# Mutating a minibinder against 2-oxoglutarate:ferredoxin oxidoreductase

The starting design was a helical minibinder of 71 residues, set against a bacterial 2-oxoglutarate:ferredoxin oxidoreductase, or possibly one domain of it.

Target sequence: MLKRVTEGPAGYMPASAPEMGVELAPEGQALLYGDVVSPEEAMRDAAKALLTKKNPTIFPGPQVLWDWKEDVAEKSAAILDLASEIPNCKIIPMPDYRPKYPKIDVKAEINPNHPNLTILDNKIDACIFVGVHCHYANLSLRMIRAGTSCYTVALCAYMGHEEAMASIRDLHASDIQRFKEIIIEERNNLGIEWETTLPPENPSLEEEDNSALSPADYGEYRSLIISRKGEHVADVE

Starting binder: QTHQEVHDEVLAEYPDEVEEEYGHMIASFLELGQRRQMSLEKFRREFRGLADMMQEYIEEEKEDDDDDDDN

The two are predicted to dock like this:
């Protein structure tokens, strides 16, 4: 089986997934390395990568950070639950570069850098994109394939992202919870012990403190952003 | 010739909207090319591939925006 959507040769931009004949998966299906598979198969491959890599990281985007659509809070809670089951998982919020959607206040934006540089600086070797605008996510995913060997997972509320190694479409909070269950199953199969806990109470979130977040720090950050949404938007001059 | 000069030459080949919509990503790719010491020929080719994709996406968004939902 050809793995069309994988990391490119070192220092070489790979062909785009469409140039290689990859099509987005039909409803009820997923993509794994550019091939149409069941969502469970894609999630299991992704779970193995997230559990065996050294620095797994979730990149939540604005669509799961602002409470501006139905189900945002439920999805965000599911992301925290998922992160808590992955040993050593970090959360680094994505910036919003699209003017069509509400933006996080610039002062509250934690990581304005492109994920590719974030991956290099933090030695990230497996990542999940969730709640990121589809075109921005696909561009980022292709650049990651060119510049790193990082395993990429895309959890997409719409038709999926063909540039990810594992791509889930039509994402609901229940699908994130299912992915969590698969993580637990694969963790047990691998004999990996992990104490599932709320993240530590430290560190406190300050303005300008925008490095990678533990699940506890993400929960506090998200609660802060939601509670301050009206204040920041209304004070525009 | 430097990566910055190649970056500026390639970017000039595209509508201003490419930088306006994807400026952070474009700046990050320049820094990546510099840090990874990509040859200038490779950097030019790779940036063009990325910018073509950005332009395609921008055109898709224009088509969606031009179709008023009230119509």
């Amino acid at each position: 089986m050809l793995k069309r959507v994988t990391e490119g040769p070192a220092g070489y931009m790979p062909a785009s997934a469409p140039e290689m004949g990859v099509e987005l998966a039909p409803e009820g299906q997923a993509l794994l390395y550019g091939d149409v598979v069941s969502p469970e198969e894609a999630m299991r491959d992704a779970a193995k990568a997230l559990l065996t890599k050294k620095n797994p990281t979730i990149f939540p985007g604005p669509q799961v950070l602002w409470d501006w659509k139905e189900d945002v809070a439920e999805k965000s809670a599911a992301i925290l639950d998922l992160a808590s089951e992955i040993p050593n998982c970090k959360i680094i919020p994505m910036p919003d570069y699209r003017p069509k959607y509400p933006k996080i206040d610039v002062k509250a934006e934690i990581n304005p850098n492109h994920p590719n540089l974030t991956i290099l600086d933090n030695k990230i070797d497996a990542c999940i994109f969730v709640g990121v605008h589809c075109h921005y996510a696909n561009l980022s995913l292709r650049m990651i394939r060119a510049g790193t060997s990082c395993y990429t997972v895309a959890l997409c509320a719409y038709m999926g992202h063909e540039e990810a190694m594992a791509s889930i479409r039509d994402l609901h909070a229940s699908d994130i919870q299912r992915f969590k269950e698969i993580i637990i199953e694969e963790r047990n199969n691998l004999g990996i012990e992990w104490e599932t806990t709320l993240p530590p109470e430290n560190p406190s979130l300050e303005e300008e403190d925008n490095s990678a977040l533990s699940p506890a720090d993400y929960g506090e950050y998200r609660s802060l952003i939601i509670s301050r949404k009206g204040e920041h938007v209304a004070d525009v001059e | 010739q430097t990566h910055q000069e190649v970056h500026d030459e390639v970017l000039a080949e595209y509508p201003d909207e490419v930088e306006e919509e994807y400026g952070h990503m474009i700046a990050s790719f320049l820094e990546l090319g510099q840090r990874r010491q990509m040859s200038l020929e490779k950097f030019r080719r790779e940036f063009r591939g990325l910018a073509d994709m950005m332009q395609e996406y921008i055109e898709e968004e224009k088509e969606d925006d031009d179709d008023d939902d009230d119509n």

The binder rested on the target through its second and third helices. Its Y22, M25, F29, L50, M53, M54 and Y57 covered a largely hydrophobic patch around target Y136, L139 and M143. Polar contacts lay at the edges, including a salt bridge from binder R35 to target D121 and hydrogen bonds from binder E60 and E61 to target H135.

No affinities were measured, and every structure and outcome here is a computed prediction. Each design was made from the running best, initially the starting binder.

## Design 1: L50→Q

Binder L50, in helix 3, packed against target M143. Carrying L50→Q, the binder was predicted to be much weaker than the running best. No reliable pose emerged. Glutamine probably placed a polar amide where the methionine offered it no good hydrogen-bonding partner.

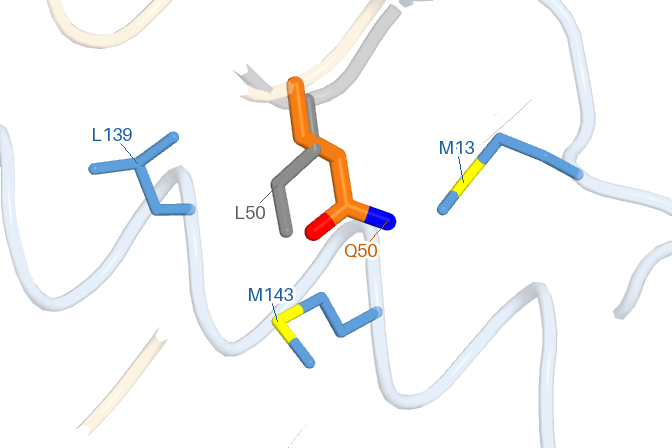
L50→Q laid onto the earlier pose near target M13, L139 and M143, with the old side chain gray, the new one orange and target residues blue. Dashes in these pictures mark polar contacts in a single prediction; a bond that most other predictions lack is treated as absent in the text.

## Design 2: Y22→I

Binder Y22, in helix 2, lay against target Y136 and L139. After Y22→I, the binder was expected to show a large loss in affinity, and it could not be placed with confidence. The shorter, branched isoleucine may have been unable to fill the tyrosine's place.

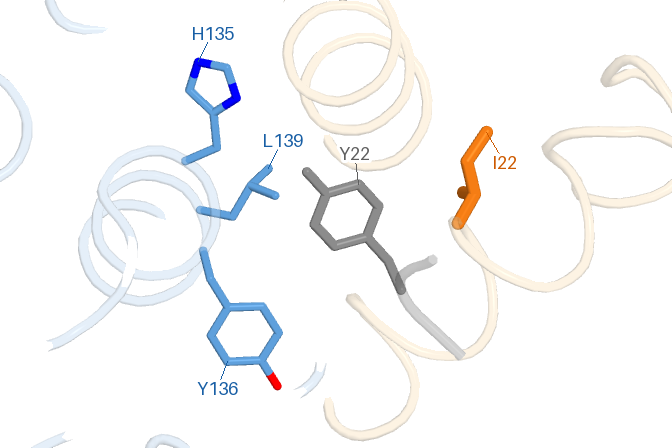
Y22→I laid onto the earlier pose, with target H135, Y136 and L139.

## Design 3: F29→K

Binder F29, in helix 2, touched target M13 and M143. The modelled complex with the F29→K variant held together far less tightly than the running best. Its geometry was uncertain, but exchanging an aromatic ring for a charge between methionines would plausibly cost both packing and favorable hydration.

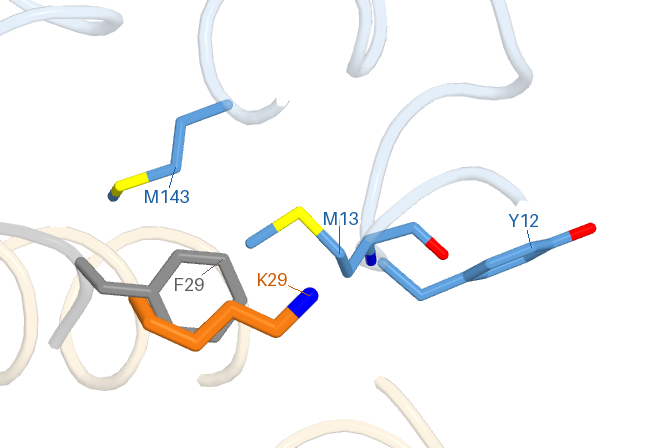
F29→K beside target Y12, M13 and M143.

## Design 4: Y22→F

This mutation removed only the hydroxyl from binder Y22, the residue covering target Y136 and L139. The prediction for Y22→F was a far worse binder, with no dependable pose. A ring alone was apparently insufficient. The hydroxyl had shown no hydrogen bond to the target, so the contacts left its importance unexplained.

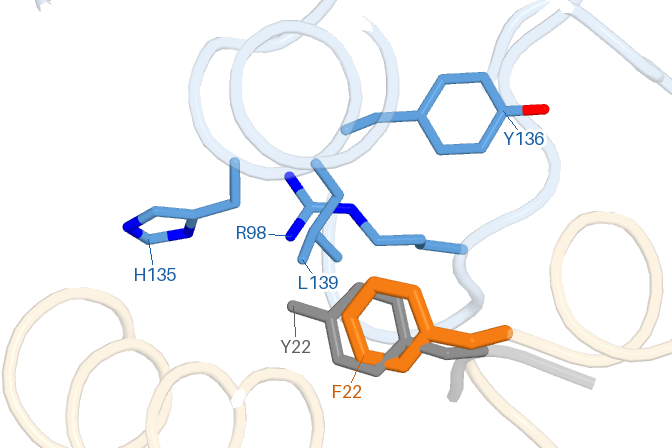
Y22→F with target R98, H135, Y136 and L139.

## Design 5: M25→P

Binder M25, in helix 2, nestled among target H114, Y136, L139, S140 and M143. For predicted binding, M25→P was severely detrimental, and no convincing complex formed. Proline lacks both methionine's reach and the backbone NH that a helix needs, so it probably disturbed packing and fold together.

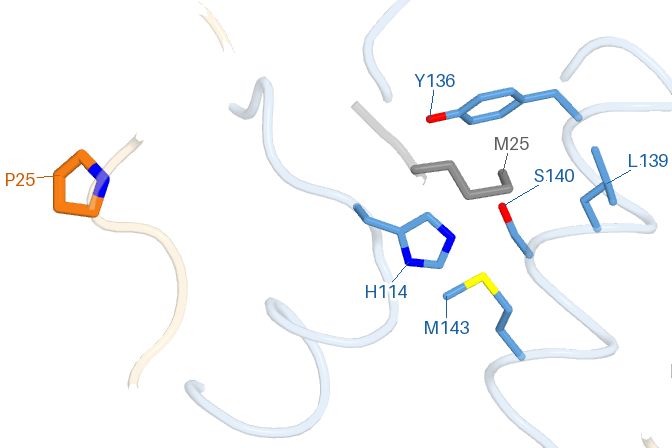
M25→P laid onto the earlier pose, among target H114, Y136, L139, S140 and M143.

## Design 6: S28→K + E31→W

In binder helix 2, S28 touched target H114 and L117, and E31 also touched L117. Carrying both mutations, the binder was probably much weaker than the running best. Its position could not be established. Either larger side chain might have crowded L117, but their effects were not separated.

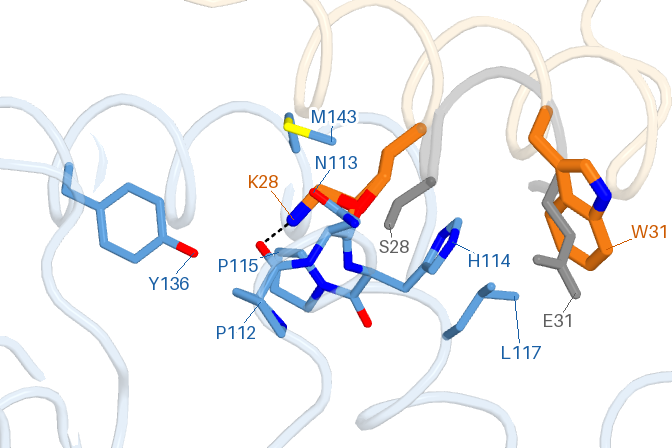
S28→K + E31→W near target H114, L117 and their neighbors.

## Design 7: Y57→F

Binder Y57, in helix 3, packed on target H135, N138 and L139 and hydrogen-bonded to N138. After Y57→F, the binder showed a computed loss in affinity. Phenylalanine still met H135 and L139, but neither it nor binder M53 now touched N138. Losing the hydroxyl's bond was the likely cost, despite a new one between binder S28 and target N116.

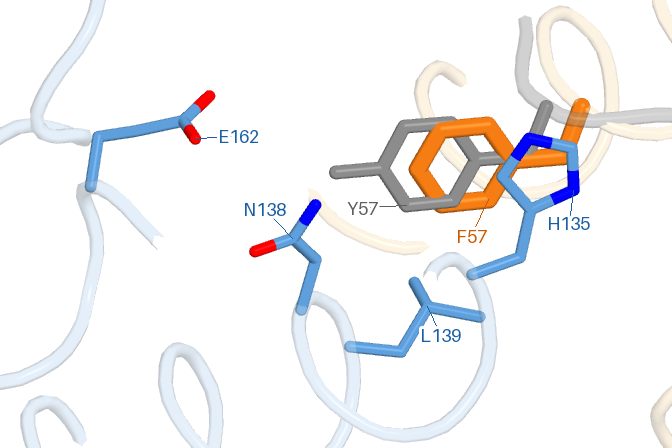
Y57→F with target H135, N138, L139 and E162.

## Design 8: E56→R + D70→H

Neither binder E56, in helix 3, nor D70, in the tail, had a persistent target contact. The complex with the E56→R + D70→H variant was predicted to be tighter, and this design became the running best.

H70 packed on target C134 and made a backbone hydrogen bond with H133, while binder M53 reached target E163. R56 stayed unengaged. Anchoring the tail may have helped, as might reducing the binder's considerable negative charge, but neither mutation was tested alone.

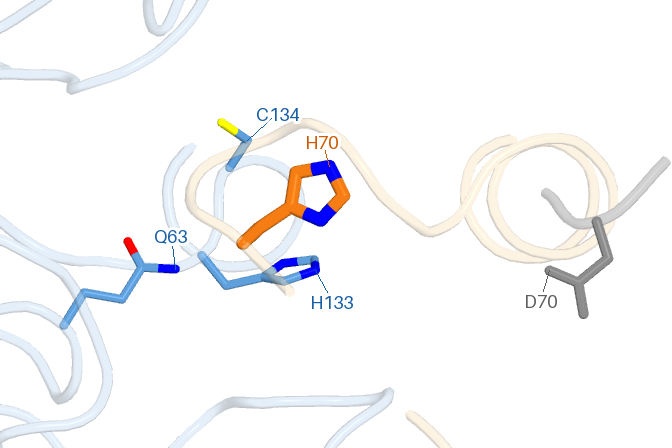
D70→H with target Q63, H133 and C134, the old binder laid onto the new pose.

## Design 9: D52→S

Binder D52, in helix 3, had no lasting contact with the target. The calculation for D52→S gave a better binder, and the mutation was carried forward.

Serine made no steady contact either. Elsewhere, binder E46 formed a salt bridge with target R142, and binder K42 and R45 settled against target M13. Contacts from binder K42, L50 and M53 to target G11, M13 and N138, respectively, disappeared. The benefit seemed indirect, perhaps through altered charge or a small adjustment of the helix.

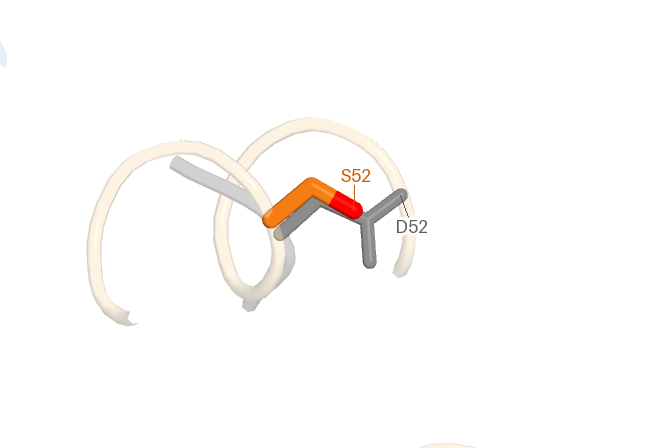
D52→S, with no target residue close enough to be drawn.

## Design 10: E21→Q

Binder E21, in helix 2, only grazed target P99. As far as predicted binding went, E21→Q was detrimental. Glutamine grazed P99 too. Binder F29 and K42 gained contacts with target M13 and Y12, while binder L32, R36 and R45 lost theirs with target N116, L120 and M13. The local contacts offered no explanation, but removing negative charge was evidently not always helpful.

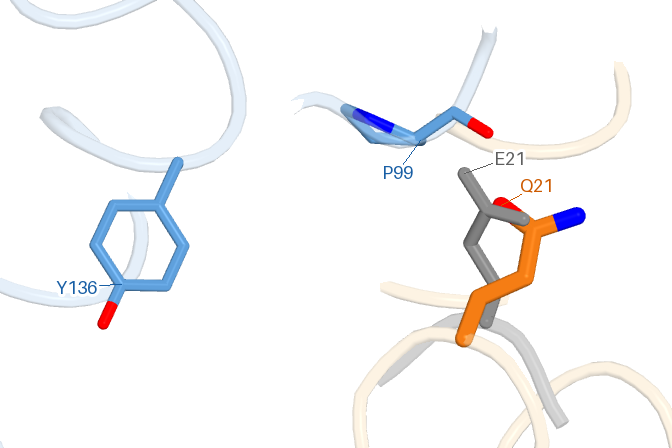
E21→Q beside target P99 and Y136.

## Design 11: K42→W + Y57→N

In binder helix 3, K42 rested on target M13, while Y57 packed on target H135 and L139 and hydrogen-bonded to N138. Carrying K42→W + Y57→N, the binder was expected to be far weaker than the running best.

The pose shifted, with W42 finding no steady partner and N57 only brushing L139. Binder S28 lost its bond to target N116, and binder R45 and E46 left M13. Asparagine was probably too short to replace tyrosine, though W42 may have shared the blame.

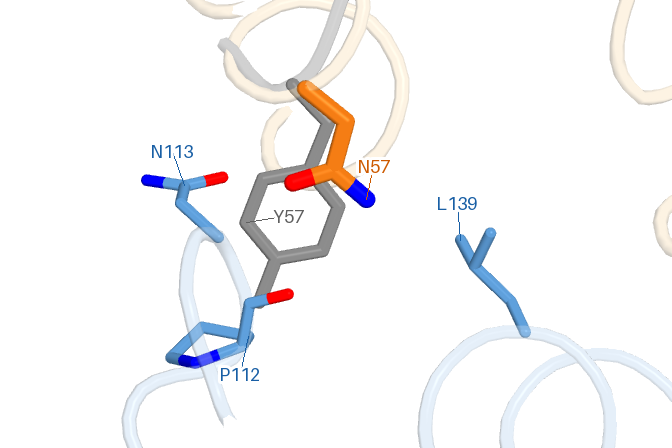
Y57→N with target P112, N113 and L139, the old binder laid onto the new pose.

## Design 12: S28→A + E61→D

Binder S28 touched target H114 and hydrogen-bonded to N116, while binder E61, in helix 3, packed on and hydrogen-bonded to target H135. After S28→A + E61→D, the modelled affinity fell sharply.

A28 touched H114 and L117 but lost the N116 bond. D61 kept a bond to H135 and added a backbone one with target K100, but no longer packed on H135. Binder L32 and R36 also left target N116 and L120. The missing hydroxyl and the shortened acid could each have contributed.

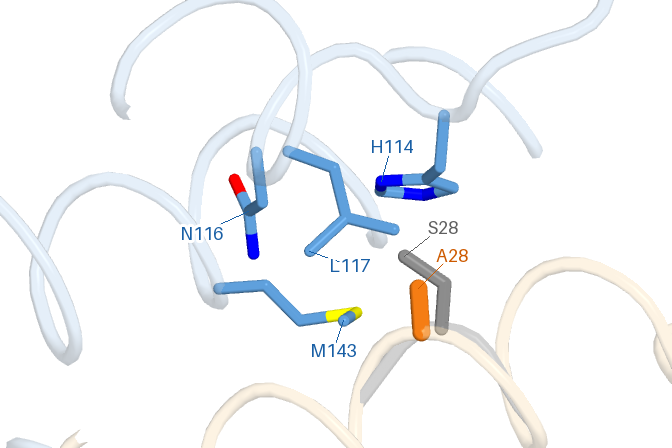
S28→A among target H114, N116, L117 and M143.

## Design 13: S28→A + Q55→H

Binder S28, the partner of target H114 and N116, was now changed together with Q55, a helix 3 residue without a regular target contact. The complex with this variant was computed to be less tight than the running best.

A28 retained only H114, and H55 found no partner. Binder R36 again left target L120, and binder K42 and R45 left target M13. Both alanine designs had lost the N116 bond, suggesting a role for the serine hydroxyl without isolating it.

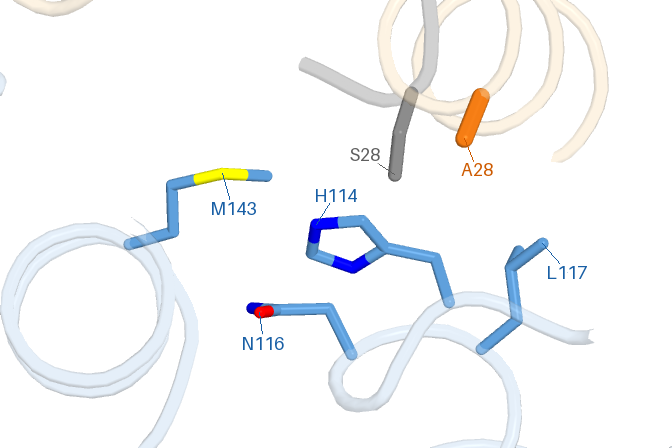
S28→A, from the design with Q55→H, near target H114, N116, L117 and M143.

## Design 14: L50→I

In the running best, binder L50 packed on target R142 and M143. The prediction for L50→I was a better binder, and it became the running best. Isoleucine kept only the M143 contact, so added contacts did not explain the gain. Unlike glutamine, it preserved a nonpolar surface, and its branching may have fitted the methionine better.

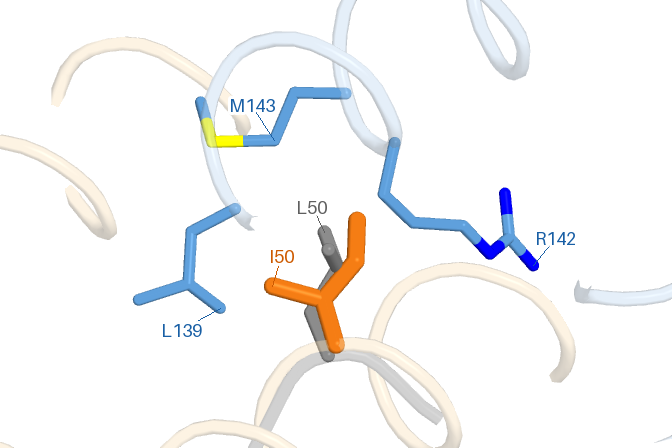
L50→I with target L139, R142 and M143.

## Design 15: F29→I + N71→V

Binder F29 lay against target M143 and A146, and the binder's terminal N71 touched target C134. For expected binding, F29→I + N71→V was detrimental.

I29 kept M143 but lost A146, and V71 only skimmed target C134 and H135. Binder L32 left target G147, while binder E21, Y22 and E61 gained contacts with target R98. Reduced coverage at position 29 or a looser tail could have accounted for the decline.

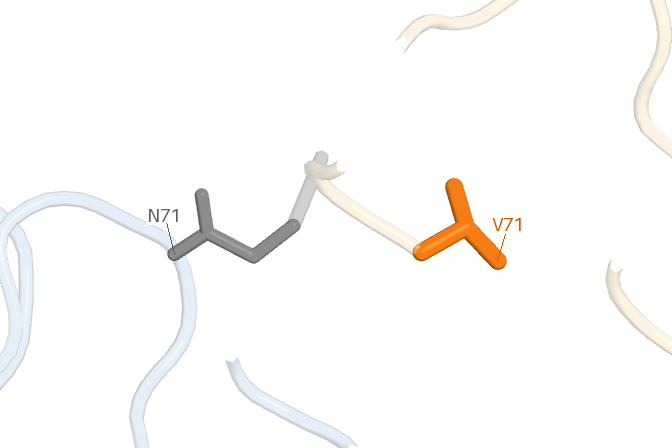
N71→V with the old binder laid onto the new pose and no target residue close enough to be drawn.

## What the target wants from a binder

Design 14 was the overall best, carrying L50→I + D52→S + E56→R + D70→H. It was predicted to bind far better than the start, with a confidently modelled interface.

Final binder: QTHQEVHDEVLAEYPDEVEEEYGHMIASFLELGQRRQMSLEKFRREFRGIASMMQRYIEEEKEDDDDDDHN

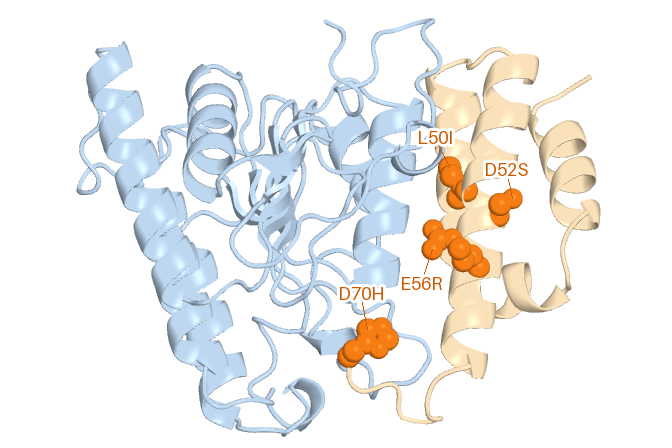
The final complex, with the target pale blue, the binder pale orange and side chains that differ from the start as orange spheres.

The predictions favored hydrophobic coverage of target Y136, L139 and M143. On the binder, this meant tyrosine specifically at 22, methionine at 25, phenylalanine at 29 and isoleucine at 50, supported by the untested M53 and M54. Position 57 did best with tyrosine, whose ring packed on target H135 and L139 while its hydroxyl could reach N138.

Around this core, the favored design paired binder S28 with target N116, R35 with D121, E46 with R142, and E60 and E61 with H135. In the tail, binder H70 finally rested on target Y158 and N71 on C134. Less acidic side chains at 52, 56 and 70 accompanied predicted gains, although neutralizing E21 did not.

The predictions argued against polar or charged substitutions at 29 and 50, proline at 25, and the loss of either tyrosine's hydroxyl. More tentatively, because the mutations came in pairs, they also disfavored added bulk at 28 and 31 and alanine in place of S28.